A binder for this site on the transcription factor Spi-C, from Clupeocephala, faces a chemically mixed surface. The site is largely helical, with phenylalanine, methionine and leucine side chains lying among glutamines, asparagines and charged residues. Covering the nonpolar groups means displacing water from their polar neighbors as well, and the binder has to make that exchange worthwhile.

The target sequence is: MFAGRKVRLFHFLFEMLEDPNMAHCVSWVPTDAGVFRFSSTNKDQVAALWGQRKGNKRPMTYQKMSRALRNYSRSGEIFKVKKKLTYQFSRDTLMSLRKCHRGSL

The first baseline is a 90-residue minibinder that meets the site with two helices: QQEQQEQRAWNRHFRRFRRAVRRARRRIRRQAQQAQQQGQQSPQQVQQQAQQRIQRAWRRHFRRFARAPGREWQQIQQQAAAGGEEEEQQ

Modelled complex:
């Protein structure tokens, strides 16, 4: 029944990060597990796709999407890292996303 | 500039993707409405199945969209590399 639930931003970001065709706009940073970074040039492409994914009628911007990312610091799924445009999935969230991506496919 | 060309090319490609998804959503919603009027399934089941179909359609169109931007983007990168060489010569 997960297919009937609203799409979560952290799940959408994981899908983008696992798609090699999207590497030009968002990518894993290999130094630490779960760390990822947006392209400064193409970050609004990710936001536009996210807005479309969730059904927004108006354009989504990186500024608006980043506000939603900051909310994850309160709930613990994603944390801001002290580098430009860089964030990190929590260990638990990353493990859960990897299981869903592989097993449930 | 090159950055603006890339953004315009991406915007055109994204608009095509948006339209494709919108058409698919409309079709799926019409079919769901017809199934509900025929009384074959409960309204909850019809909505649930329609949502699942919409999610699958989104993924199909997104996969096509993601593959295609690489080619158009690669053409822009190739033009930028050639333009950069011309800039260095001048």
């Amino acid at each position: 029944m997960f297919a009937g639930r609203k799409v979560r931003l952290f799940h959408f970001l994981f899908e983008m990060l696992e798609d090699p065709n999207m590497a030009h706009c968002v990518s894993w940073v290999p130094t630490d597990a779960g760390v990822f970074r947006f392209s400064s040039t193409n970050k609004d492409q990710v936001a536009a796709l996210w807005g479309q994914r969730k059904g927004n009628k108006r354009p989504m911007t990186y500024q608006k999407m980043s506000r939603a990312l900051r909310n994850y610091s309160r709930s613990g799924e994603i944390f801001k890292v002290k580098k430009k445009l860089t964030y990190q999935f929590s260990r638990d969230t990353l493990m859960s996303l990897r299981k869903c991506h592989r097993g449930s496919l | 500039q090159q950055e603006q060309q890339e953004q315009r090319a991406w915007n055109r490609h994204f608009r095509r993707f948006r339209r494709a998804v919108r058409r698919a959503r409309r079709r799926i919603r019409r079919q769901a409405q017809q199934a509900q009027q025929q009384g074959q399934q409960s309204p909850q089941q019809v909505q649930q199945q329609a949502q699942q179909r919409i999610q699958r359609a989104w993924r199909r169109h997104f996969r096509r969209f993601a593959r295609a931007p690489g080619r158009e983007w690669q053409q822009i990168q190739q033009q930028a590399a050639a333009g950069g060489e011309e800039e260095e010569q001048q």

All structures and binding effects described here are computational predictions, not measurements.

Round 1 changes glutamine 33 to arginine and glutamine 36 to leucine in the binder's first helix. Predicted affinity is essentially unaltered. Neither position holds a steady contact with the target before or after, which probably explains why a new charge and a new nonpolar group matter so little. Elsewhere, binder Arg25 gains a hydrogen bond to the backbone of target Arg53, with no evident benefit. The baseline stays.

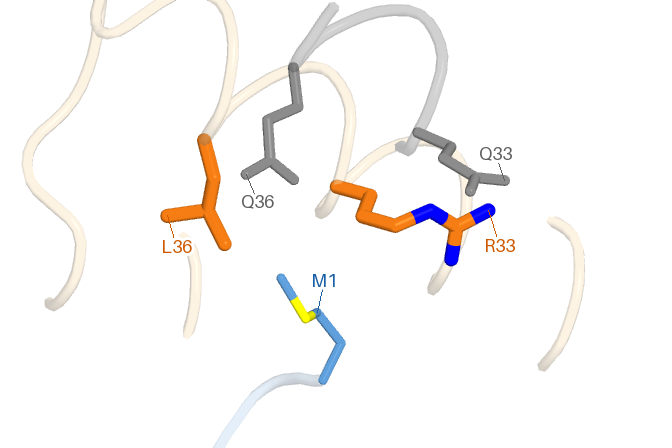
Glutamine 33 to arginine and glutamine 36 to leucine, drawn with target Met1; old side chains are gray, new ones orange and target residues blue. Here and below, any dashes link polar atoms that lie close in one sampled model; some don't hold up in repeat predictions, and the text doesn't count them.

Round 2 changes phenylalanine 62 to histidine and phenylalanine 65 to glutamine in the second helix. The variant is predicted to be far less able to bind. In the baseline, binder Phe62 lies against target Met16, Met22 and Leu49, and binder Phe65 also rests on Leu49. The variant cannot be placed reliably on the target. Polar side chains presumably cover this hydrophobic patch poorly, though the two substitutions cannot be weighed separately. Both are dropped.

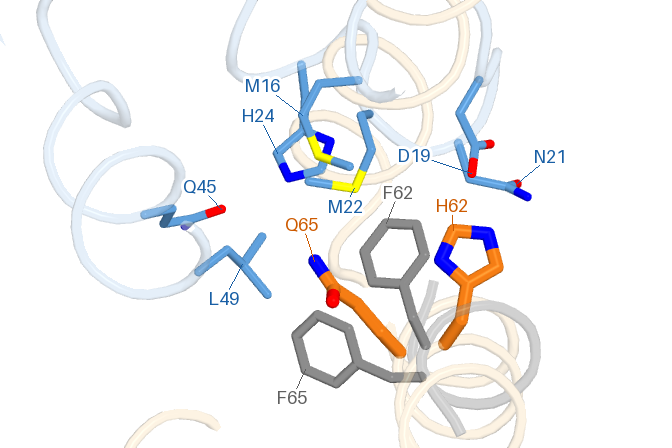
Phenylalanine 62 to histidine and phenylalanine 65 to glutamine, overlaid on the baseline pose with target Met16, Met22 and Leu49.

Round 3 models valine 21 to serine with tryptophan 58 to serine, and the computed complex is strongly destabilized. Binder Val21, on the first helix, only grazes target Gln52. Binder Trp58, on the second, packs against target Phe12 and Arg53 and hydrogen-bonds to target Gln52. With the serines, no trustworthy binding mode emerges. Loss of the broad indole ring is the likelier cause, but it is not isolated here. The baseline stands.

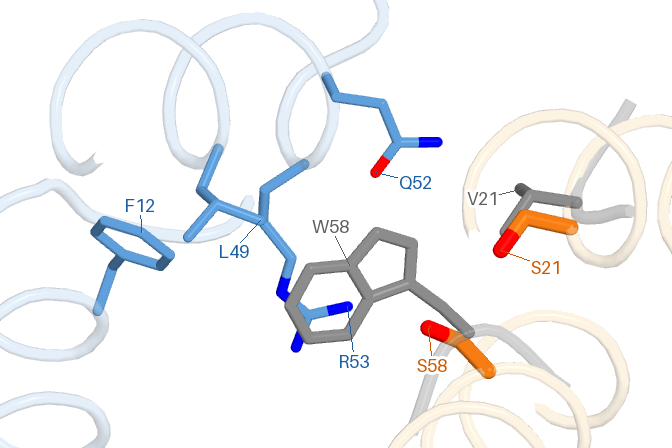
Tryptophan 58 to serine and valine 21 to serine, overlaid on the baseline pose with target Phe12, Leu49, Gln52 and Arg53.

Round 4 takes phenylalanine 17 to tyrosine and phenylalanine 62 to glutamine. Predicted affinity is severely compromised. Binder Phe17 ordinarily leans on target Gln52 from the first helix, while binder Phe62 covers the methionine and leucine patch; the variant's contacts are too uncertain to read. A polar residue at position 62 again accompanies a large loss, suggesting a need for nonpolar surface, although the tyrosine hydroxyl may contribute. Neither substitution is kept.

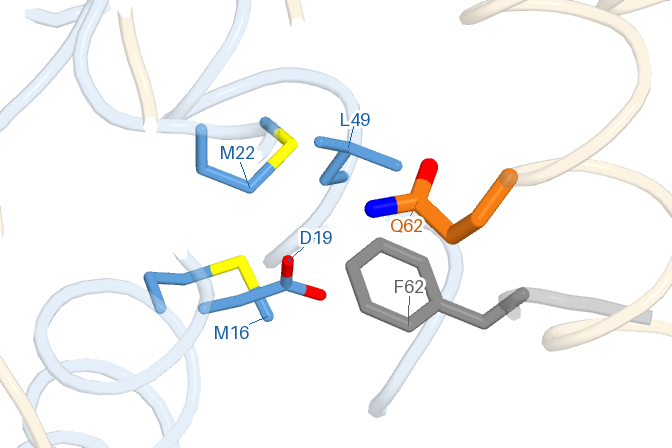
Phenylalanine 62 to glutamine, overlaid on the baseline pose with target Met16, Asp19, Met22 and Leu49.

Round 5 changes glutamine 51 to asparagine and phenylalanine 65 to leucine, which is expected to leave the binder less able to bind. Position 51, on the second helix, brushes target Gly4 either way. Binder Leu65 scarcely reaches target Leu49, where the ring packed, so hydrophobicity without reach may be insufficient. Binder Phe17 picks up that leucine, but binder Trp10 loses its hydrogen bond to target Gln45 and its packing on target Ala48. The pair is discarded.

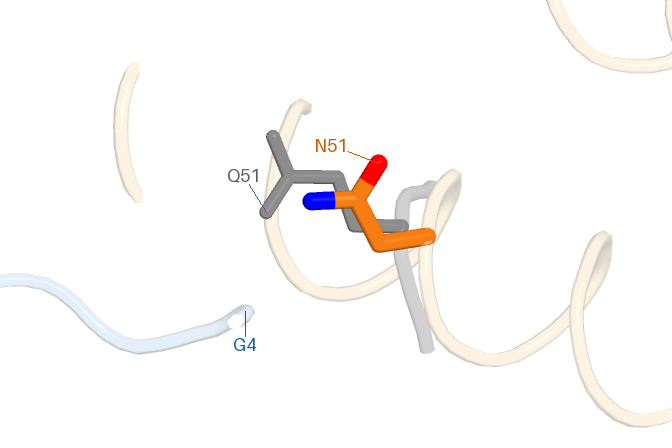
Glutamine 51 to asparagine, with target Gly4.

Round 6 models arginine 18 to alanine with tryptophan 73 to phenylalanine, and the predicted complex is stabilized. On the first helix, Arg18 packs against target Gln52, which Ala18 only skims. Position 73, on the second, has no steady contact in either model, and binder Phe17 gains packing on target Leu49. Removing a positive charge near the basic stretch following target Gln52 may help, but neither substitution can be credited alone. Both enter the baseline.

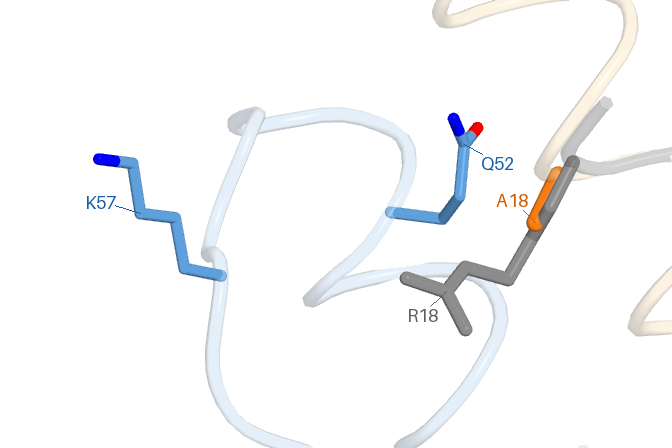
Arginine 18 to alanine, with target Gln52 and Lys57.

Round 7 changes the binder's glutamine 52 to methionine and tryptophan 58 to valine. Computed affinity falls sharply. The binder's Gln52 has only a glancing contact with target Ala3, whereas Trp58 is well engaged, and the variant finds no dependable pose. Valine is nonpolar, but it is short and a poorer helix former. Together with the serine result, this suggests that target Phe12 and Arg53 call for a large, flat partner. The baseline is unchanged.

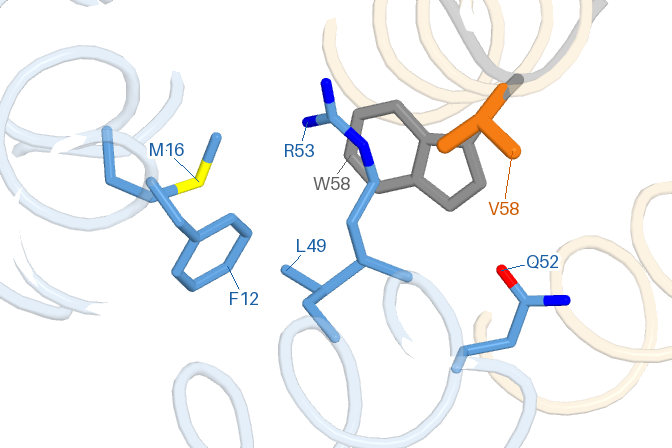
Tryptophan 58 to valine, overlaid on the baseline pose with target Phe12, Gln52 and Arg53.

Round 8 takes glutamine 55 to aspartate and glutamine 77 to arginine, both in the second helix. The variant is predicted to be better able to bind. The hydrogen bond from binder Gln55 to target Arg53 becomes a salt bridge, while position 77 goes from no steady contact to a light touch on target His24. Charge pairing is the more plausible source of the gain, though the substitutions come together. Both are carried forward.

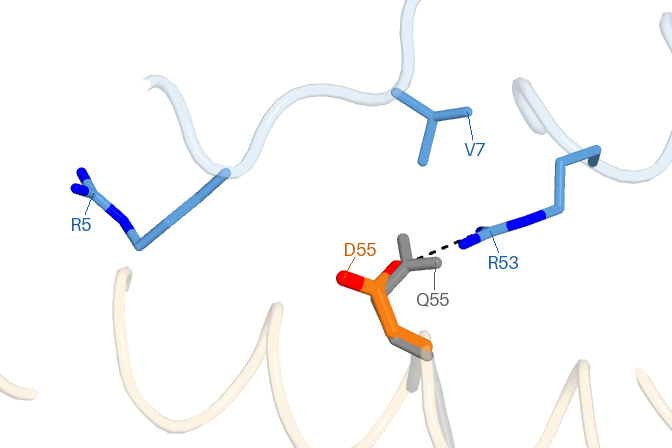
Glutamine 55 to aspartate, with target Arg5, Val7 and Arg53.

In round 9, glutamine 48 to serine leaves the modeled complex about as stable as before. Neither side chain at this second-helix position engages the target consistently, so shortening it appears to cost little. Binder Trp10 gains packing on target Ala48 without shifting the outcome. The baseline keeps its glutamine.

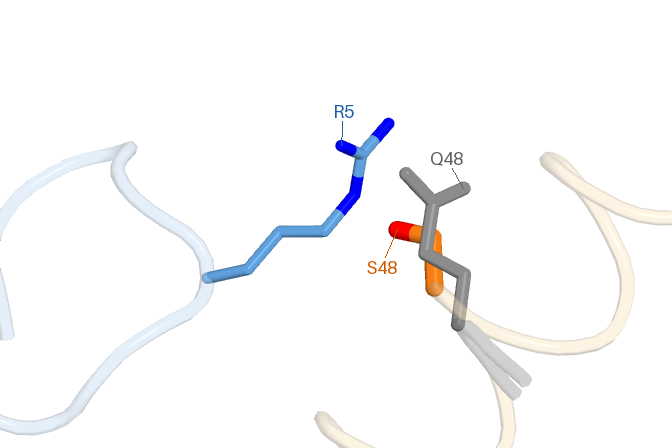
Glutamine 48 to serine, with target Arg5.

Round 10 changes aspartate 55 to glutamate, and predicted affinity is compromised. The salt bridge to target Arg53 survives, but the binder shifts on the target and its Phe17 loses packing on target Leu49. Glutamate carries the same charge one methylene farther out, so the likely reading is that accommodating its length disturbs the fit elsewhere. Aspartate stays.

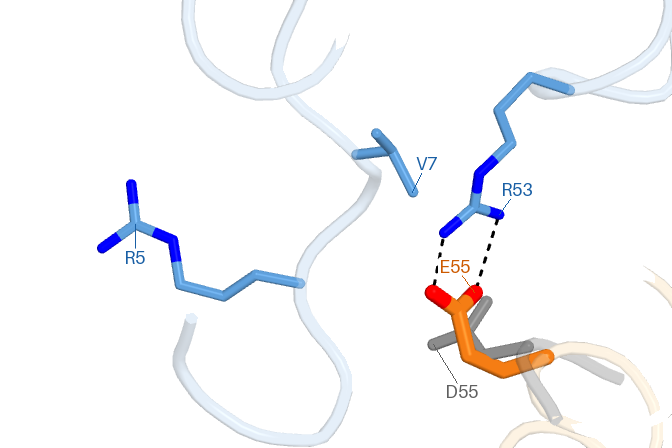
Aspartate 55 to glutamate, with target Arg5, Val7 and Arg53.

Round 11 changes proline 69 to leucine, which is expected to leave the binder better able to bind. The proline has no steady target contact, whereas leucine lightly touches target Asn21, Met22 and His24. Binder Trp10 also gains packing on target Leu49 while giving up its hydrogen bond to target Gln45. Since the leucine's contacts are slight, part of the benefit may come from restoring a backbone NH and regularizing the second helix. Leu69 joins the baseline.

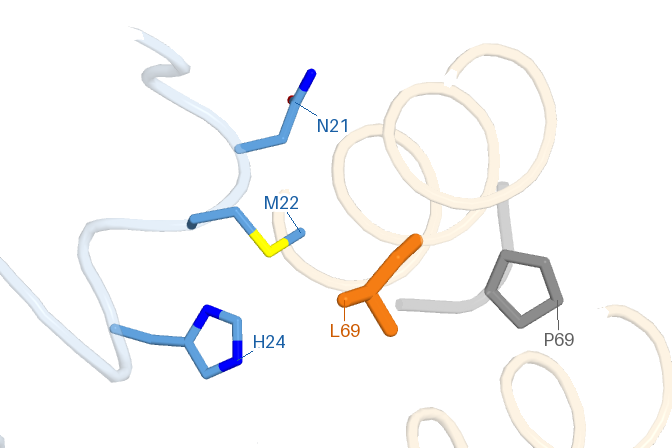
Proline 69 to leucine, with target Asn21, Met22 and His24.

When round 12 models tryptophan 10 to asparagine, the computed complex is destabilized. From the first helix, the tryptophan spans target Gln45 and Leu49. Asparagine still packs against Gln45 and adds a hydrogen bond to it, but no longer covers Leu49. Binder Phe65 gains packing on target Met22, yet these gains apparently do not repay the lost nonpolar contact. Tryptophan is retained.

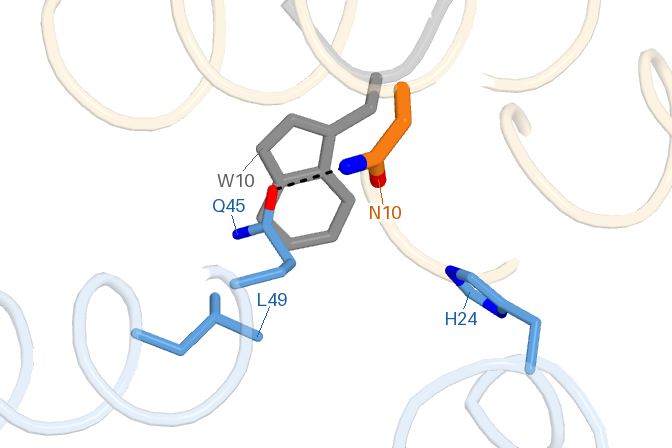
Tryptophan 10 to asparagine, with target His24, Gln45 and Leu49.

Round 13 combines tryptophan 10 to glutamine with alanine 66 to tyrosine. Predicted affinity is heavily compromised. The variant has no reliable placement, so any explanation rests on the baseline, where binder Ala66 sits on the second helix just within reach of target Asp19, Asn21 and Met22. Tyrosine may crowd that spot while glutamine gives up the indole's packing on target Leu49. Neither substitution goes forward.

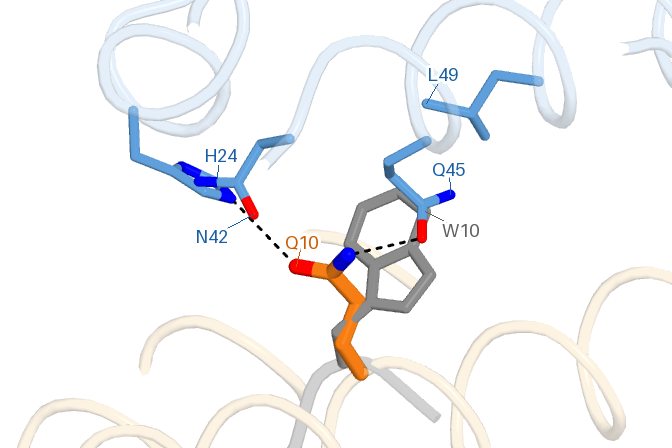
Tryptophan 10 to glutamine, overlaid on the baseline pose with target His24, Asn42, Gln45 and Leu49.

Round 14 tests alanine 66 to phenylalanine alone. The variant is predicted to be much less able to bind. Where alanine made only faint contacts, the ring packs against target Asn21 and His24, but neighboring binder Phe65 comes off target Leu49. A bulky residue here seems to prop the helix away from the hydrophobic patch, which would also fit the tyrosine variant. Alanine remains.

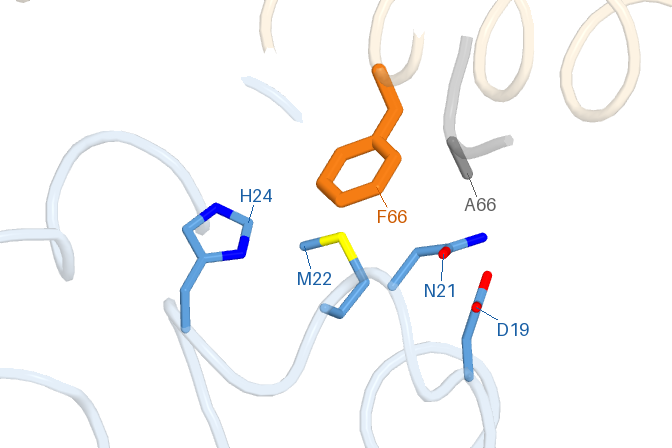
Alanine 66 to phenylalanine, with target Asp19, Asn21, Met22 and His24.

Round 15 models the binder's glutamate 3 to asparagine and glutamine 52 to methionine, and the predicted complex is practically unaffected. Position 3, early in the first helix, grazes target Thr41 with either side chain. Binder Met52 just reaches target Arg5, where the glutamine has no steady contact. Such peripheral touches seem too slight to matter, and the baseline holds.

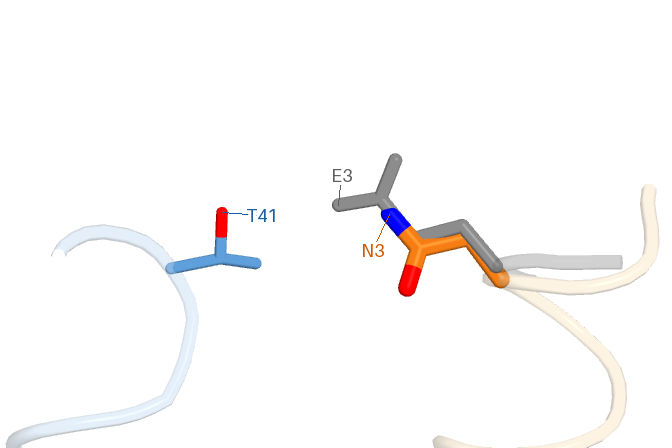
Glutamate 3 to asparagine, with target Thr41.

Round 16 changes alanine 18 to histidine, and computed affinity is about the same. In the current baseline the alanine packs against target Gln52, and histidine does likewise. The position evidently has room for a larger, mostly neutral side chain. If the original arginine is a liability, its charge or length is therefore a better explanation than a strict need for smallness. Alanine stays.

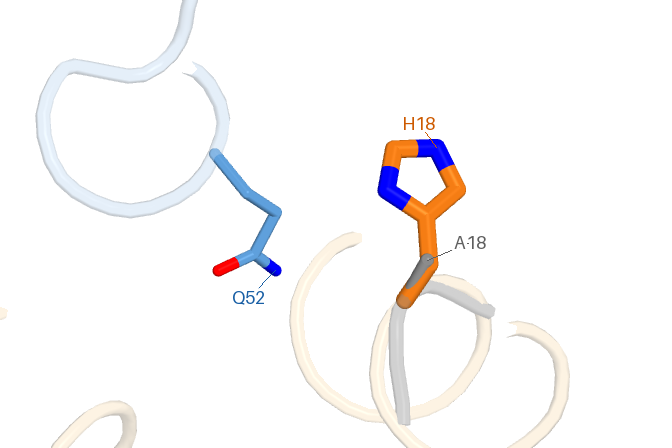
Alanine 18 to histidine, with target Gln52.

Round 17 changes the binder's glutamine 52 to arginine and returns arginine 77 to glutamine. The variant is expected to be about as able to bind as the baseline. Binder position 52 makes no steady contact in either form, and position 77 loses its faint touch on target His24. That Arg77 can go so cheaply supports Asp55 as the main contributor in round 8. Neither substitution is adopted.

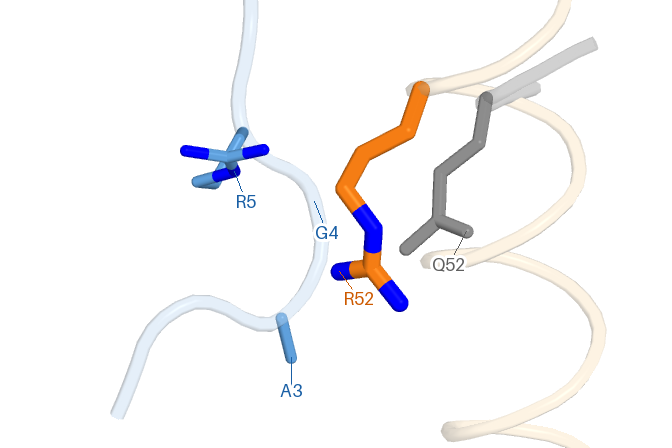
Binder glutamine 52 to arginine, with target Ala3, Gly4 and Arg5.

The best design overall is the baseline set in round 11. It carries arginine 18 to alanine, glutamine 55 to aspartate, proline 69 to leucine, tryptophan 73 to phenylalanine and glutamine 77 to arginine. It is predicted to bind far better than the starting design, and its interface is modeled with confidence.

Its sequence is: QQEQQEQRAWNRHFRRFARAVRRARRRIRRQAQQAQQQGQQSPQQVQQQAQQRIDRAWRRHFRRFARALGREFQQIRQQAAAGGEEEEQQ

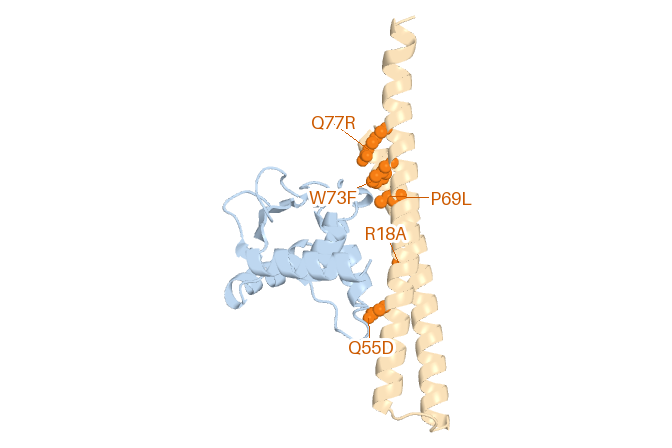
The whole final complex, with the target pale blue, the binder pale orange and side chains that differ from the start as orange spheres.

The predictions favor a binder that covers this target's nonpolar surface with large aromatic side chains from both helices. On the first, Trp10 lies against target Gln45 and Leu49, Phe14 against target Ala48, Leu49 and Gln52, and Phe17 against target Gln52. On the second, Trp58 covers target Phe12 and Arg53, Phe62 covers target Met16, Met22 and Leu49, and Phe65 adds to the packing on that leucine. Among these, only Trp10 is tested alone, and the case for Phe14 rests on the structure.

Around that core, the models prefer a short acidic side chain at binder position 55 to pair with target Arg53, leucine over proline at 69, a small residue at 66, and alanine or histidine at 18. In the final model, binder Arg25 also hydrogen-bonds to the backbone of target Gln52 and Arg53, binder Phe73 rests on target His24, and binder Arg59 forms a salt bridge with target Glu15 despite lying near the like charge of target Arg53.

The predictions argue against small or polar replacements in the aromatic core, a bulky ring at binder position 66 and the longer acid at 55. The substitutions tried at binder positions 3, 33, 36 and 48 make little computed difference, and a new contact appears to be worth little if it costs the packing on target Leu49.